User: The target is the OmpA-like domain of outer membrane porin F from Pseudomonas aeruginosa.

Target sequence: AVAEVVRVQLDVKFDFDKSKVKENSYADIKNLADFMKQYPSTSTTVEGHTDSVGTDAYNQKLSERRANAVRDVLVNEYGVEGGRVNAVGYGESRPVADNATAEGRAINRRVEAEVEAEA

Starting minibinder: SHERAVRITRRLAMKESKRIREIFNKVYEQHKKKGFKSDEDVMAFYNDLNDEFEKYGFPDTMDNIMYKTKMELLQ

Computed backbone of the complex, before any changes:
């Protein structure tokens, strides 16, 4: 028989050159945290990203700050054990939208995470 | 270089409308005294530009100019 997989995905947007988690993002982060509490053997890697404006080195640091900001909400605000949440930054190296447009750059300024469990 | 990035940004901004040029020059003069010696200096300048242009109803203009600056630097 095929095991059923359940999944929660997170995609938090950020303003230009900011790493502050916006108030309207907390509900989505809470959903991920609640899922992880429901499935206590799960872990996740929170992945930070930037648009292409700025240097690679600057954007690496910014993406790491974004990832850590979301990790801190999961751990400190919603009580997920810190050892279950890793944070990494990819700078501008993993775009999902066209950096040539303002709309695409806004989409790229993000933190992603995914958690899977067998139901 | 950092100063080259700012020079290109300024050249691109000077092609814009009078109101955009005035806003740009205001922010530029605030940062010029400190200089543009690091990535952080340039990004602080870009941050202030972005904030001012959003405030005055030009939310995409400087974001697009900063992208074009990046593309010229890569050439």
């Amino acid at each position: 028989a095929v095991a059923e997989v359940v999944r929660v995905q997170l995609d938090v947007k950020f303003d230009f050159d900011k790493s502050k988690v916006k108030e309207n993002s907390y509900a989505d982060i809470k959903n991920l945290a609640d899922f992880m509490k429901q499935y206590p053997s799960t872990s996740t890697t929170v992945e930070g990203h930037t648009d292409s404006v700025g240097t690679d080195a600057y954007n690496q640091k910014l993406s790491e700050r974004r990832a850590n900001a979301v990790r801190d909400v999961l751990v400190n605000e919603y009580g997920v054990e810190g050892g279950r949440v890793n944070a990494v930054g990819y700078g501008e190296s993993r775009p999902v939208a066209d950096n040539a447009t303002a709309e695409g750059r806004a989409i790229n300024r993000r933190v992603e995470a995914e958690v899977e469990a067998e139901a | 270089s950092h100063e080259r990035a700012v020079r290109i940004t300024r050249r691109l901004a000077m092609k814009e409308s009078k109101r955009i040029r005035e806003i740009f020059n205001k922010v530029y003069e605030q940062h010029k005294k400190k200089g543009f010696k690091s990535d952080e200096d340039v990004m602080a300048f870009y941050n202030d530009l972005n904030d001012e242009f959003e405030k005055y109803g030009f939310p995409d203009t400087m974001d697009n100019i900063m992208y074009k600056t990046k593309m010229e630097l890569l050439q």

Expert: All structures and outcomes here are computed predictions, with no binding measured.

User: True or false: with E40K, the binder is predicted to bind less well than the starting design.

Expert: True, predicted binding is far weaker. The binder's Glu40, in helix 3, rests against the target's Tyr58, whereas the lysine variant cannot be placed reliably on the target. The target's Lys61 lies nearby, so a positive charge may be unwelcome here. The starting design remains the incumbent.

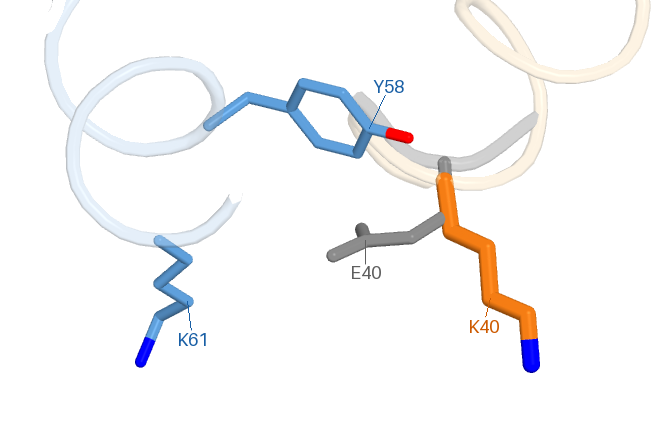
E40K is shown near the target's Tyr58 and Lys61, with the old side chain gray, the new one orange and target residues blue. Dashes in these pictures mark polar contacts in a single prediction; the description keeps to bonds found in a majority of the models.

User: Tell me plainly whether N47K, Y67W and K70R together help or harm binding.

Expert: They harm predicted binding severely. In the incumbent, Asn47 touches the target's Asp17, and Tyr67 lies against its Asn99, Ala100 and Arg105. The binder's Lys70 hydrogen-bonds to the target backbone at Ser52 and Gly54 and pairs with Glu92. The variant has no dependable binding position. Bulkier side chains may fit these spots poorly, but no single change can be blamed.

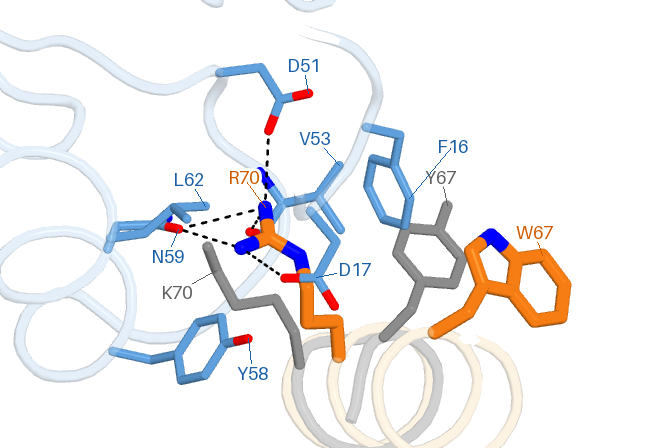
K70R and Y67W are shown with the old binder laid onto the new pose, near target residues including Phe16, Asp17, Val53 and Tyr58.

User: I wonder whether D63Y with Y67W makes a weaker binder.

Expert: Yes, a weaker one in the prediction. The incumbent's Asp63 forms a salt bridge with the target's Arg105, which the binder's Tyr67 also touches. With both helix 4 residues replaced, the binding arrangement is uncertain. Disturbed contacts around that arginine are a plausible cause.

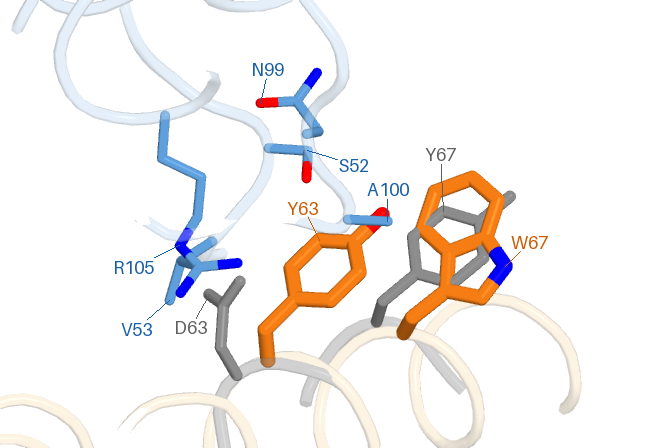
D63Y and Y67W are shown with the old binder laid onto the new pose, near the target's Asn99, Ala100 and Arg105.

User: True or false: with Y46F, the binder no longer matches the incumbent.

Expert: True, it is predicted to bind far less well. The binder's Tyr46, in helix 3, sits against the target's Phe16 and Val53. Phenylalanine keeps the ring and drops only the hydroxyl, yet no trustworthy complex emerges. The contacts do not explain so large a loss.

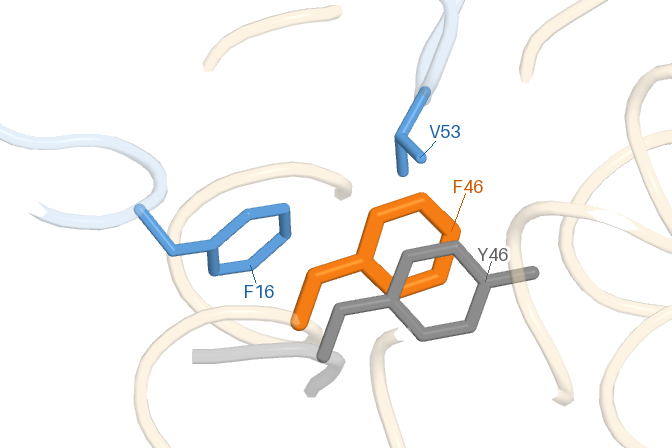
Y46F is shown beside the target's Phe16 and Val53.

User: Does pairing Y46F with N64D help or harm?

Expert: It harms modelled binding greatly. Besides altering the ring beside the target's Phe16, it replaces the binder's Asn64, which hydrogen-bonds to the target's Arg105. Aspartate could in principle pair with arginine, but placement is again unreliable. Since Y46F alone does similar damage, the effect of N64D is unclear.

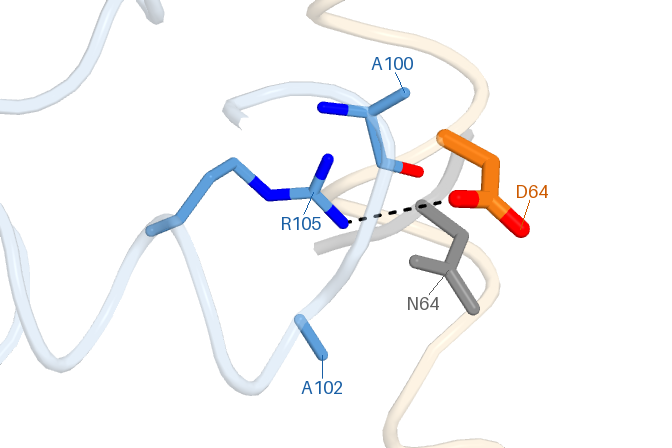
N64D is shown near the target's Ala100, Ala102 and Arg105.

User: Might D39T with M43Y make this a weaker binder?

Expert: Yes, it is expected to be much weaker. The incumbent's Asp39 hydrogen-bonds to the target's Thr55, while its Met43 nestles against the target's Phe16 and Tyr58. The variant finds no convincing fit. A rigid ring may suit that space less than flexible methionine, though the two changes are not separated.

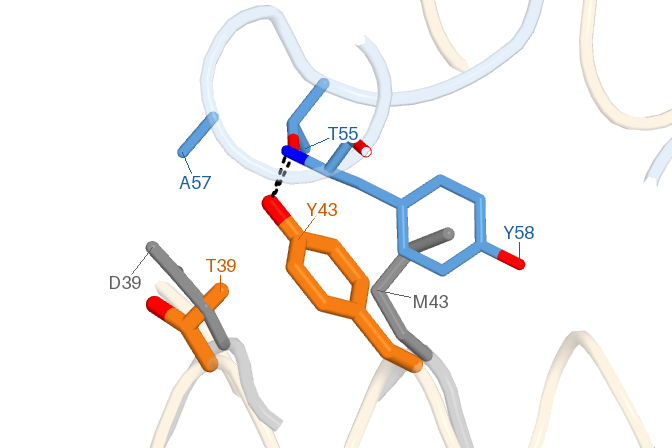
M43Y and D39T are shown with the old binder laid onto the new pose, near the target's Thr55, Ala57 and Tyr58.

User: True or false: D39R, M66L and Y67F leave the binder behind the incumbent.

Expert: True, far behind in predicted binding. The changes reach three target patches: Thr55 and Tyr58 through the binder's Asp39, Phe16 and Val53 through its Met66, and Asn99, Ala100 and Arg105 through its Tyr67. The resulting complex is too uncertain to reveal which change matters.

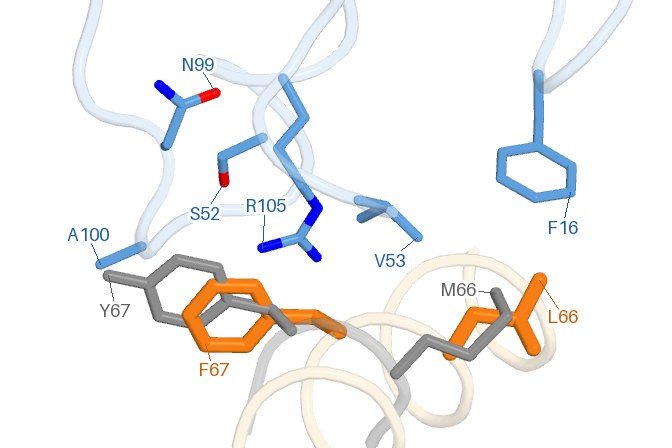
Y67F and M66L are shown near the target's Phe16, Val53, Asn99, Ala100 and Arg105.

User: Tell me plainly whether N47R with D60K helps or harms.

Expert: It helps predicted binding. Where the binder's Asn47 only touches the target's Asp17, Arg47 adds a salt bridge. The binder's Asp60 sits near the target's similarly charged Glu103, whereas Lys60 pairs with it and keeps the contact with Ala102. The binder's Asp63 also gains a salt bridge to the target's Arg109. Better charge matching probably explains the gain, though neither change is isolated. This variant becomes the incumbent.

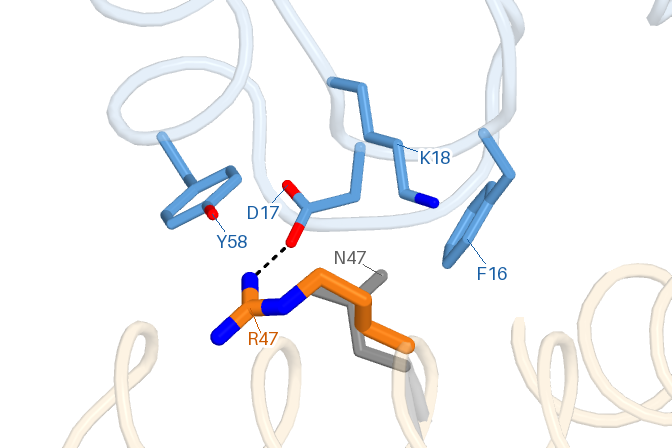
N47R is shown near the target's Phe16, Asp17, Lys18 and Tyr58.

User: I wonder whether adding D39G and E40K weakens it.

Expert: Yes, computed binding is far weaker. The incumbent's Asp39 and Glu40 both lean on the target's Tyr58, and the variant has no reliable position. Glycine lacks a side chain to hydrogen-bond with the target's Thr55, and lysine repeats a charge reversal that fares badly alone, so both may contribute.

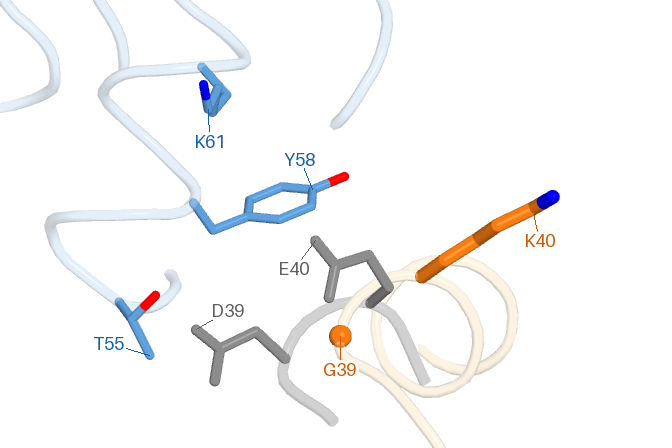
D39G and E40K are shown near the target's Thr55, Tyr58 and Lys61.

User: True or false: with K60R, the binder no longer binds as well as the incumbent.

Expert: False, it is predicted to bind about as well. Like the binder's Lys60, Arg60 touches the target's Ala102 and forms a salt bridge with Glu103, so the two positive side chains seem interchangeable here. The incumbent keeps Lys60.

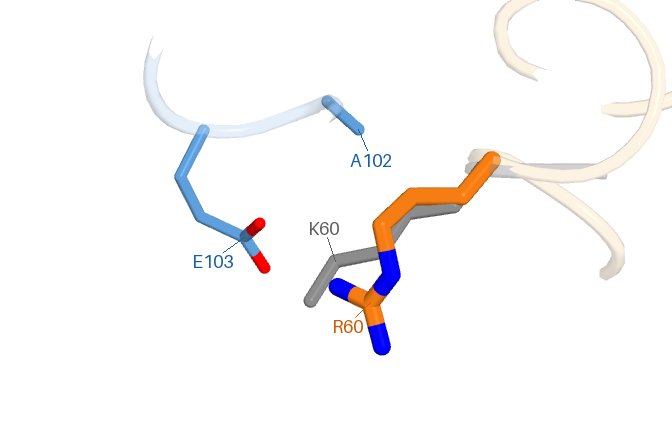
K60R is shown beside the target's Ala102 and Glu103.

User: Does M66L by itself help or harm?

Expert: It helps greatly in the prediction. The binder's Leu66, in helix 4, meets the same target residues as Met66, namely Phe16 and Val53, so new partners do not explain the gain. Branched, less flexible leucine may fit this hydrophobic patch more snugly. M66L is carried forward, and its earlier appearance with D39R and Y67F suggests that grouped changes can hide a useful one.

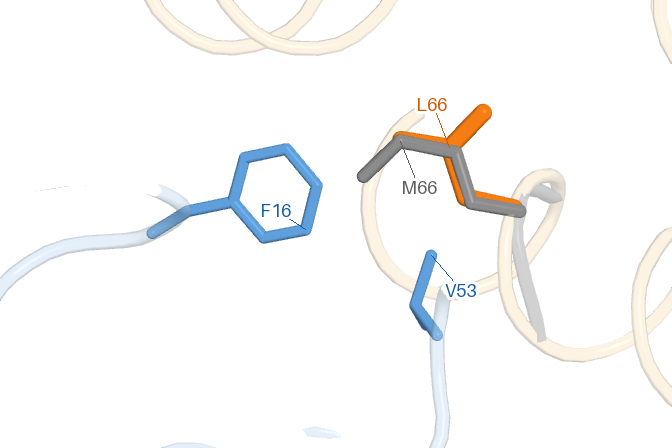
M66L is shown beside the target's Phe16 and Val53.

User: Would R47N with N64E make a weaker binder?

Expert: Yes, much weaker as modelled. The incumbent's Arg47 touches the target's Asp17 and Lys18, forming a salt bridge with the former, and its Asn64 hydrogen-bonds to the target's Arg105. The variant cannot be positioned with confidence. Losing the bridge probably costs something, and the longer, charged glutamate may too.

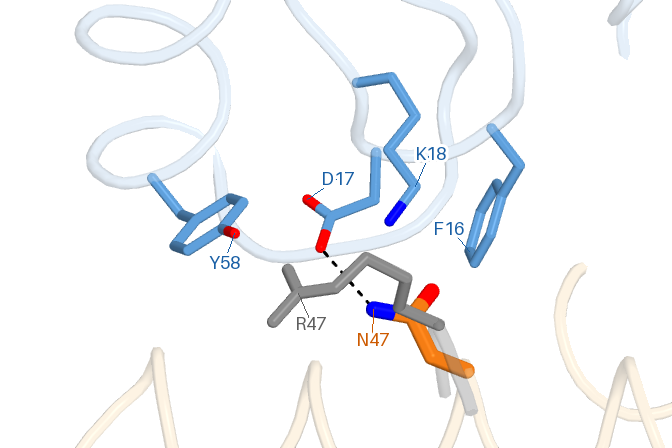
R47N is shown near the target's Phe16, Asp17, Lys18 and Tyr58.

User: True or false: with R47I, D51Q and K70I, the binder falls short of the incumbent.

Expert: True, predicted binding drops sharply. The binder's Arg47, Asp51 and Lys70 form salt bridges with the target's Asp17, Lys18 and Glu92, respectively. The replacements are all neutral, and isoleucine's side chain cannot hydrogen-bond to the target backbone as lysine's does. These combined losses may be why no clear binding arrangement remains.

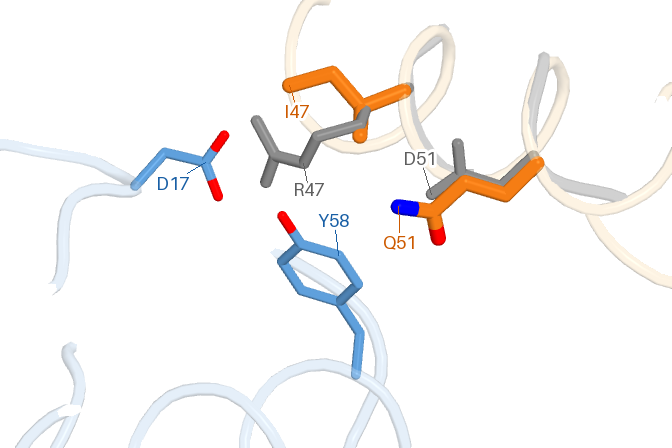
R47I and D51Q are shown with the old binder laid onto the new pose, near the target's Asp17 and Tyr58.

User: Tell me plainly whether Y46F, K60D and D63S together help or harm.

Expert: They help predicted binding slightly. The binder's Phe46 keeps tyrosine's contacts with the target's Phe16 and Val53. Its Asp60 gives up the salt bridge to the target's Glu103, bringing like charges together again. Its Ser63 trades salt bridges with the target's Arg105 and Arg109 for a hydrogen bond to Arg105, while keeping a backbone hydrogen bond to that residue.

The contacts do not explain the gain, and no one change earns the credit. Y46F is very damaging in the starting design, so its effect appears to depend on the surrounding sequence. All three changes enter the incumbent.

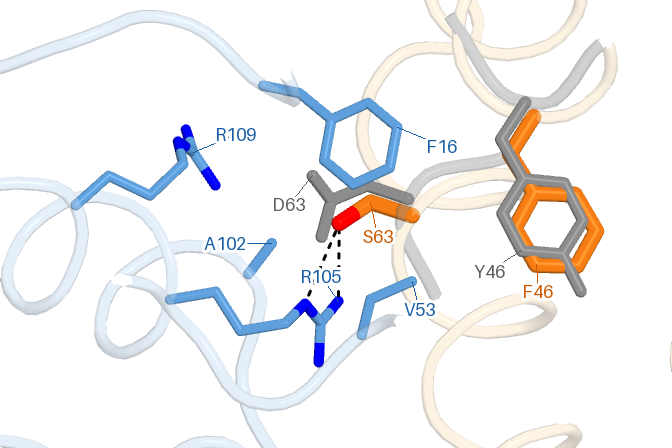
D63S and Y46F are shown near the target's Phe16, Val53, Arg105 and Arg109.

User: I wonder whether N50Y makes the binder weaker.

Expert: Yes, it is predicted to be weaker. Both Asn50 and Tyr50, in the binder's helix 3, touch the target's Phe16. The binder's Asp60 no longer sits close to the target's Glu103, which should if anything help. The larger ring may fit awkwardly, but the contacts give no clear reason. The incumbent keeps Asn50.

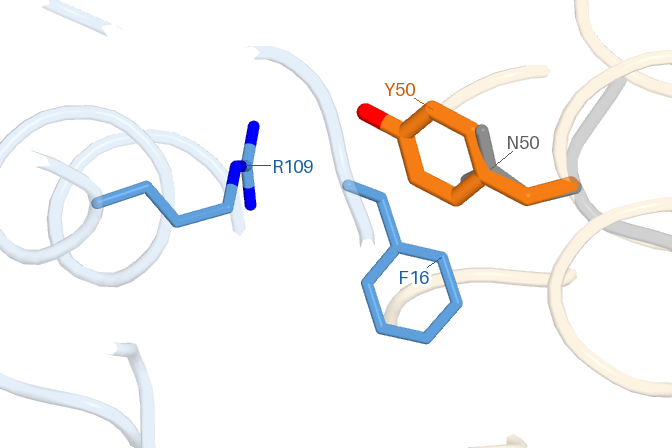
N50Y is shown near the target's Phe16 and Arg109.

User: True or false: with E54K, the binder binds less well than the incumbent.

Expert: False, computed binding is about the same. Neither glutamate nor lysine at this helix 3 position makes a lasting contact with the target. Elsewhere, the binder's Glu40 loses a salt bridge to the target's Lys61, while its Asp60 is no longer near the target's Glu103. These effects may offset each other, and the incumbent stays.

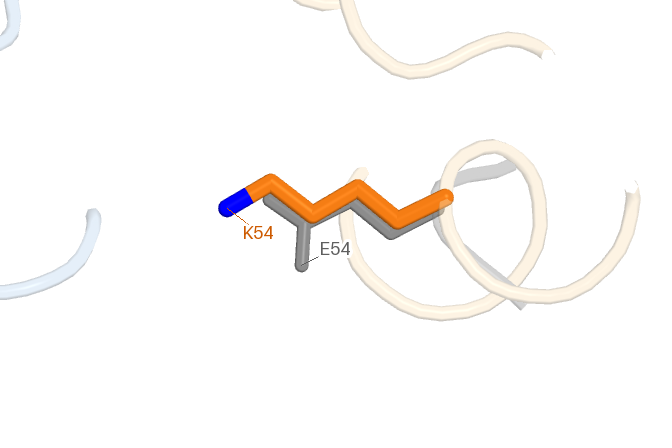
E54K is shown with no target residue close enough to draw.

User: Which design comes out best overall?

Expert: The incumbent, which carries Y46F, N47R, D63S and M66L, with position 60 back at aspartate. It is predicted to bind far better than the start, and its interface is modelled with confidence.

Its sequence: SHERAVRITRRLAMKESKRIREIFNKVYEQHKKKGFKSDEDVMAFFRDLNDEFEKYGFPDTMSNILYKTKMELLQ

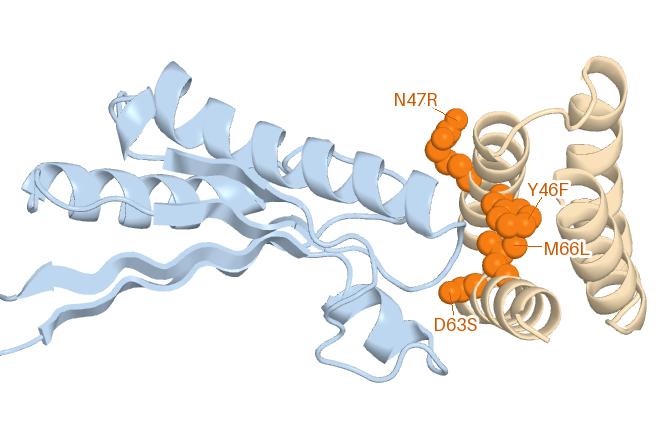
The whole final complex is shown with the target pale blue, the binder pale orange and the side chains that differ from the start as orange spheres.

User: What does this target want from a binder?

Expert: The predictions favor a hydrophobic center over the target's Phe16 and Val53, built from the binder's Met43, an aromatic ring at 46 and Leu66, the clearest single improvement.

Around it, they favor matched charges: the binder's Glu40, Arg47, Asp51 and Lys70 face the target's Lys61, Asp17, Lys18 and Glu92, respectively. The binder's Asp39 hydrogen-bonds to the target's Thr55, and its Lys70 to the target's loop backbone. Small polar Ser63 and Asn64 and aromatic Tyr67 on the binder gather around the target's Arg105. Binder position 60 accommodates either charge in these designs, and 54 matters little.

The predictions disfavor lysine at binder position 40 and tyrosine at 50, and accept phenylalanine at 46 only in some company. They also go against combinations that remove the salt bridges at 47, 51 and 70 or replace Asp39, Met43, Asn64 or Tyr67, although the individual costs of those changes remain unresolved.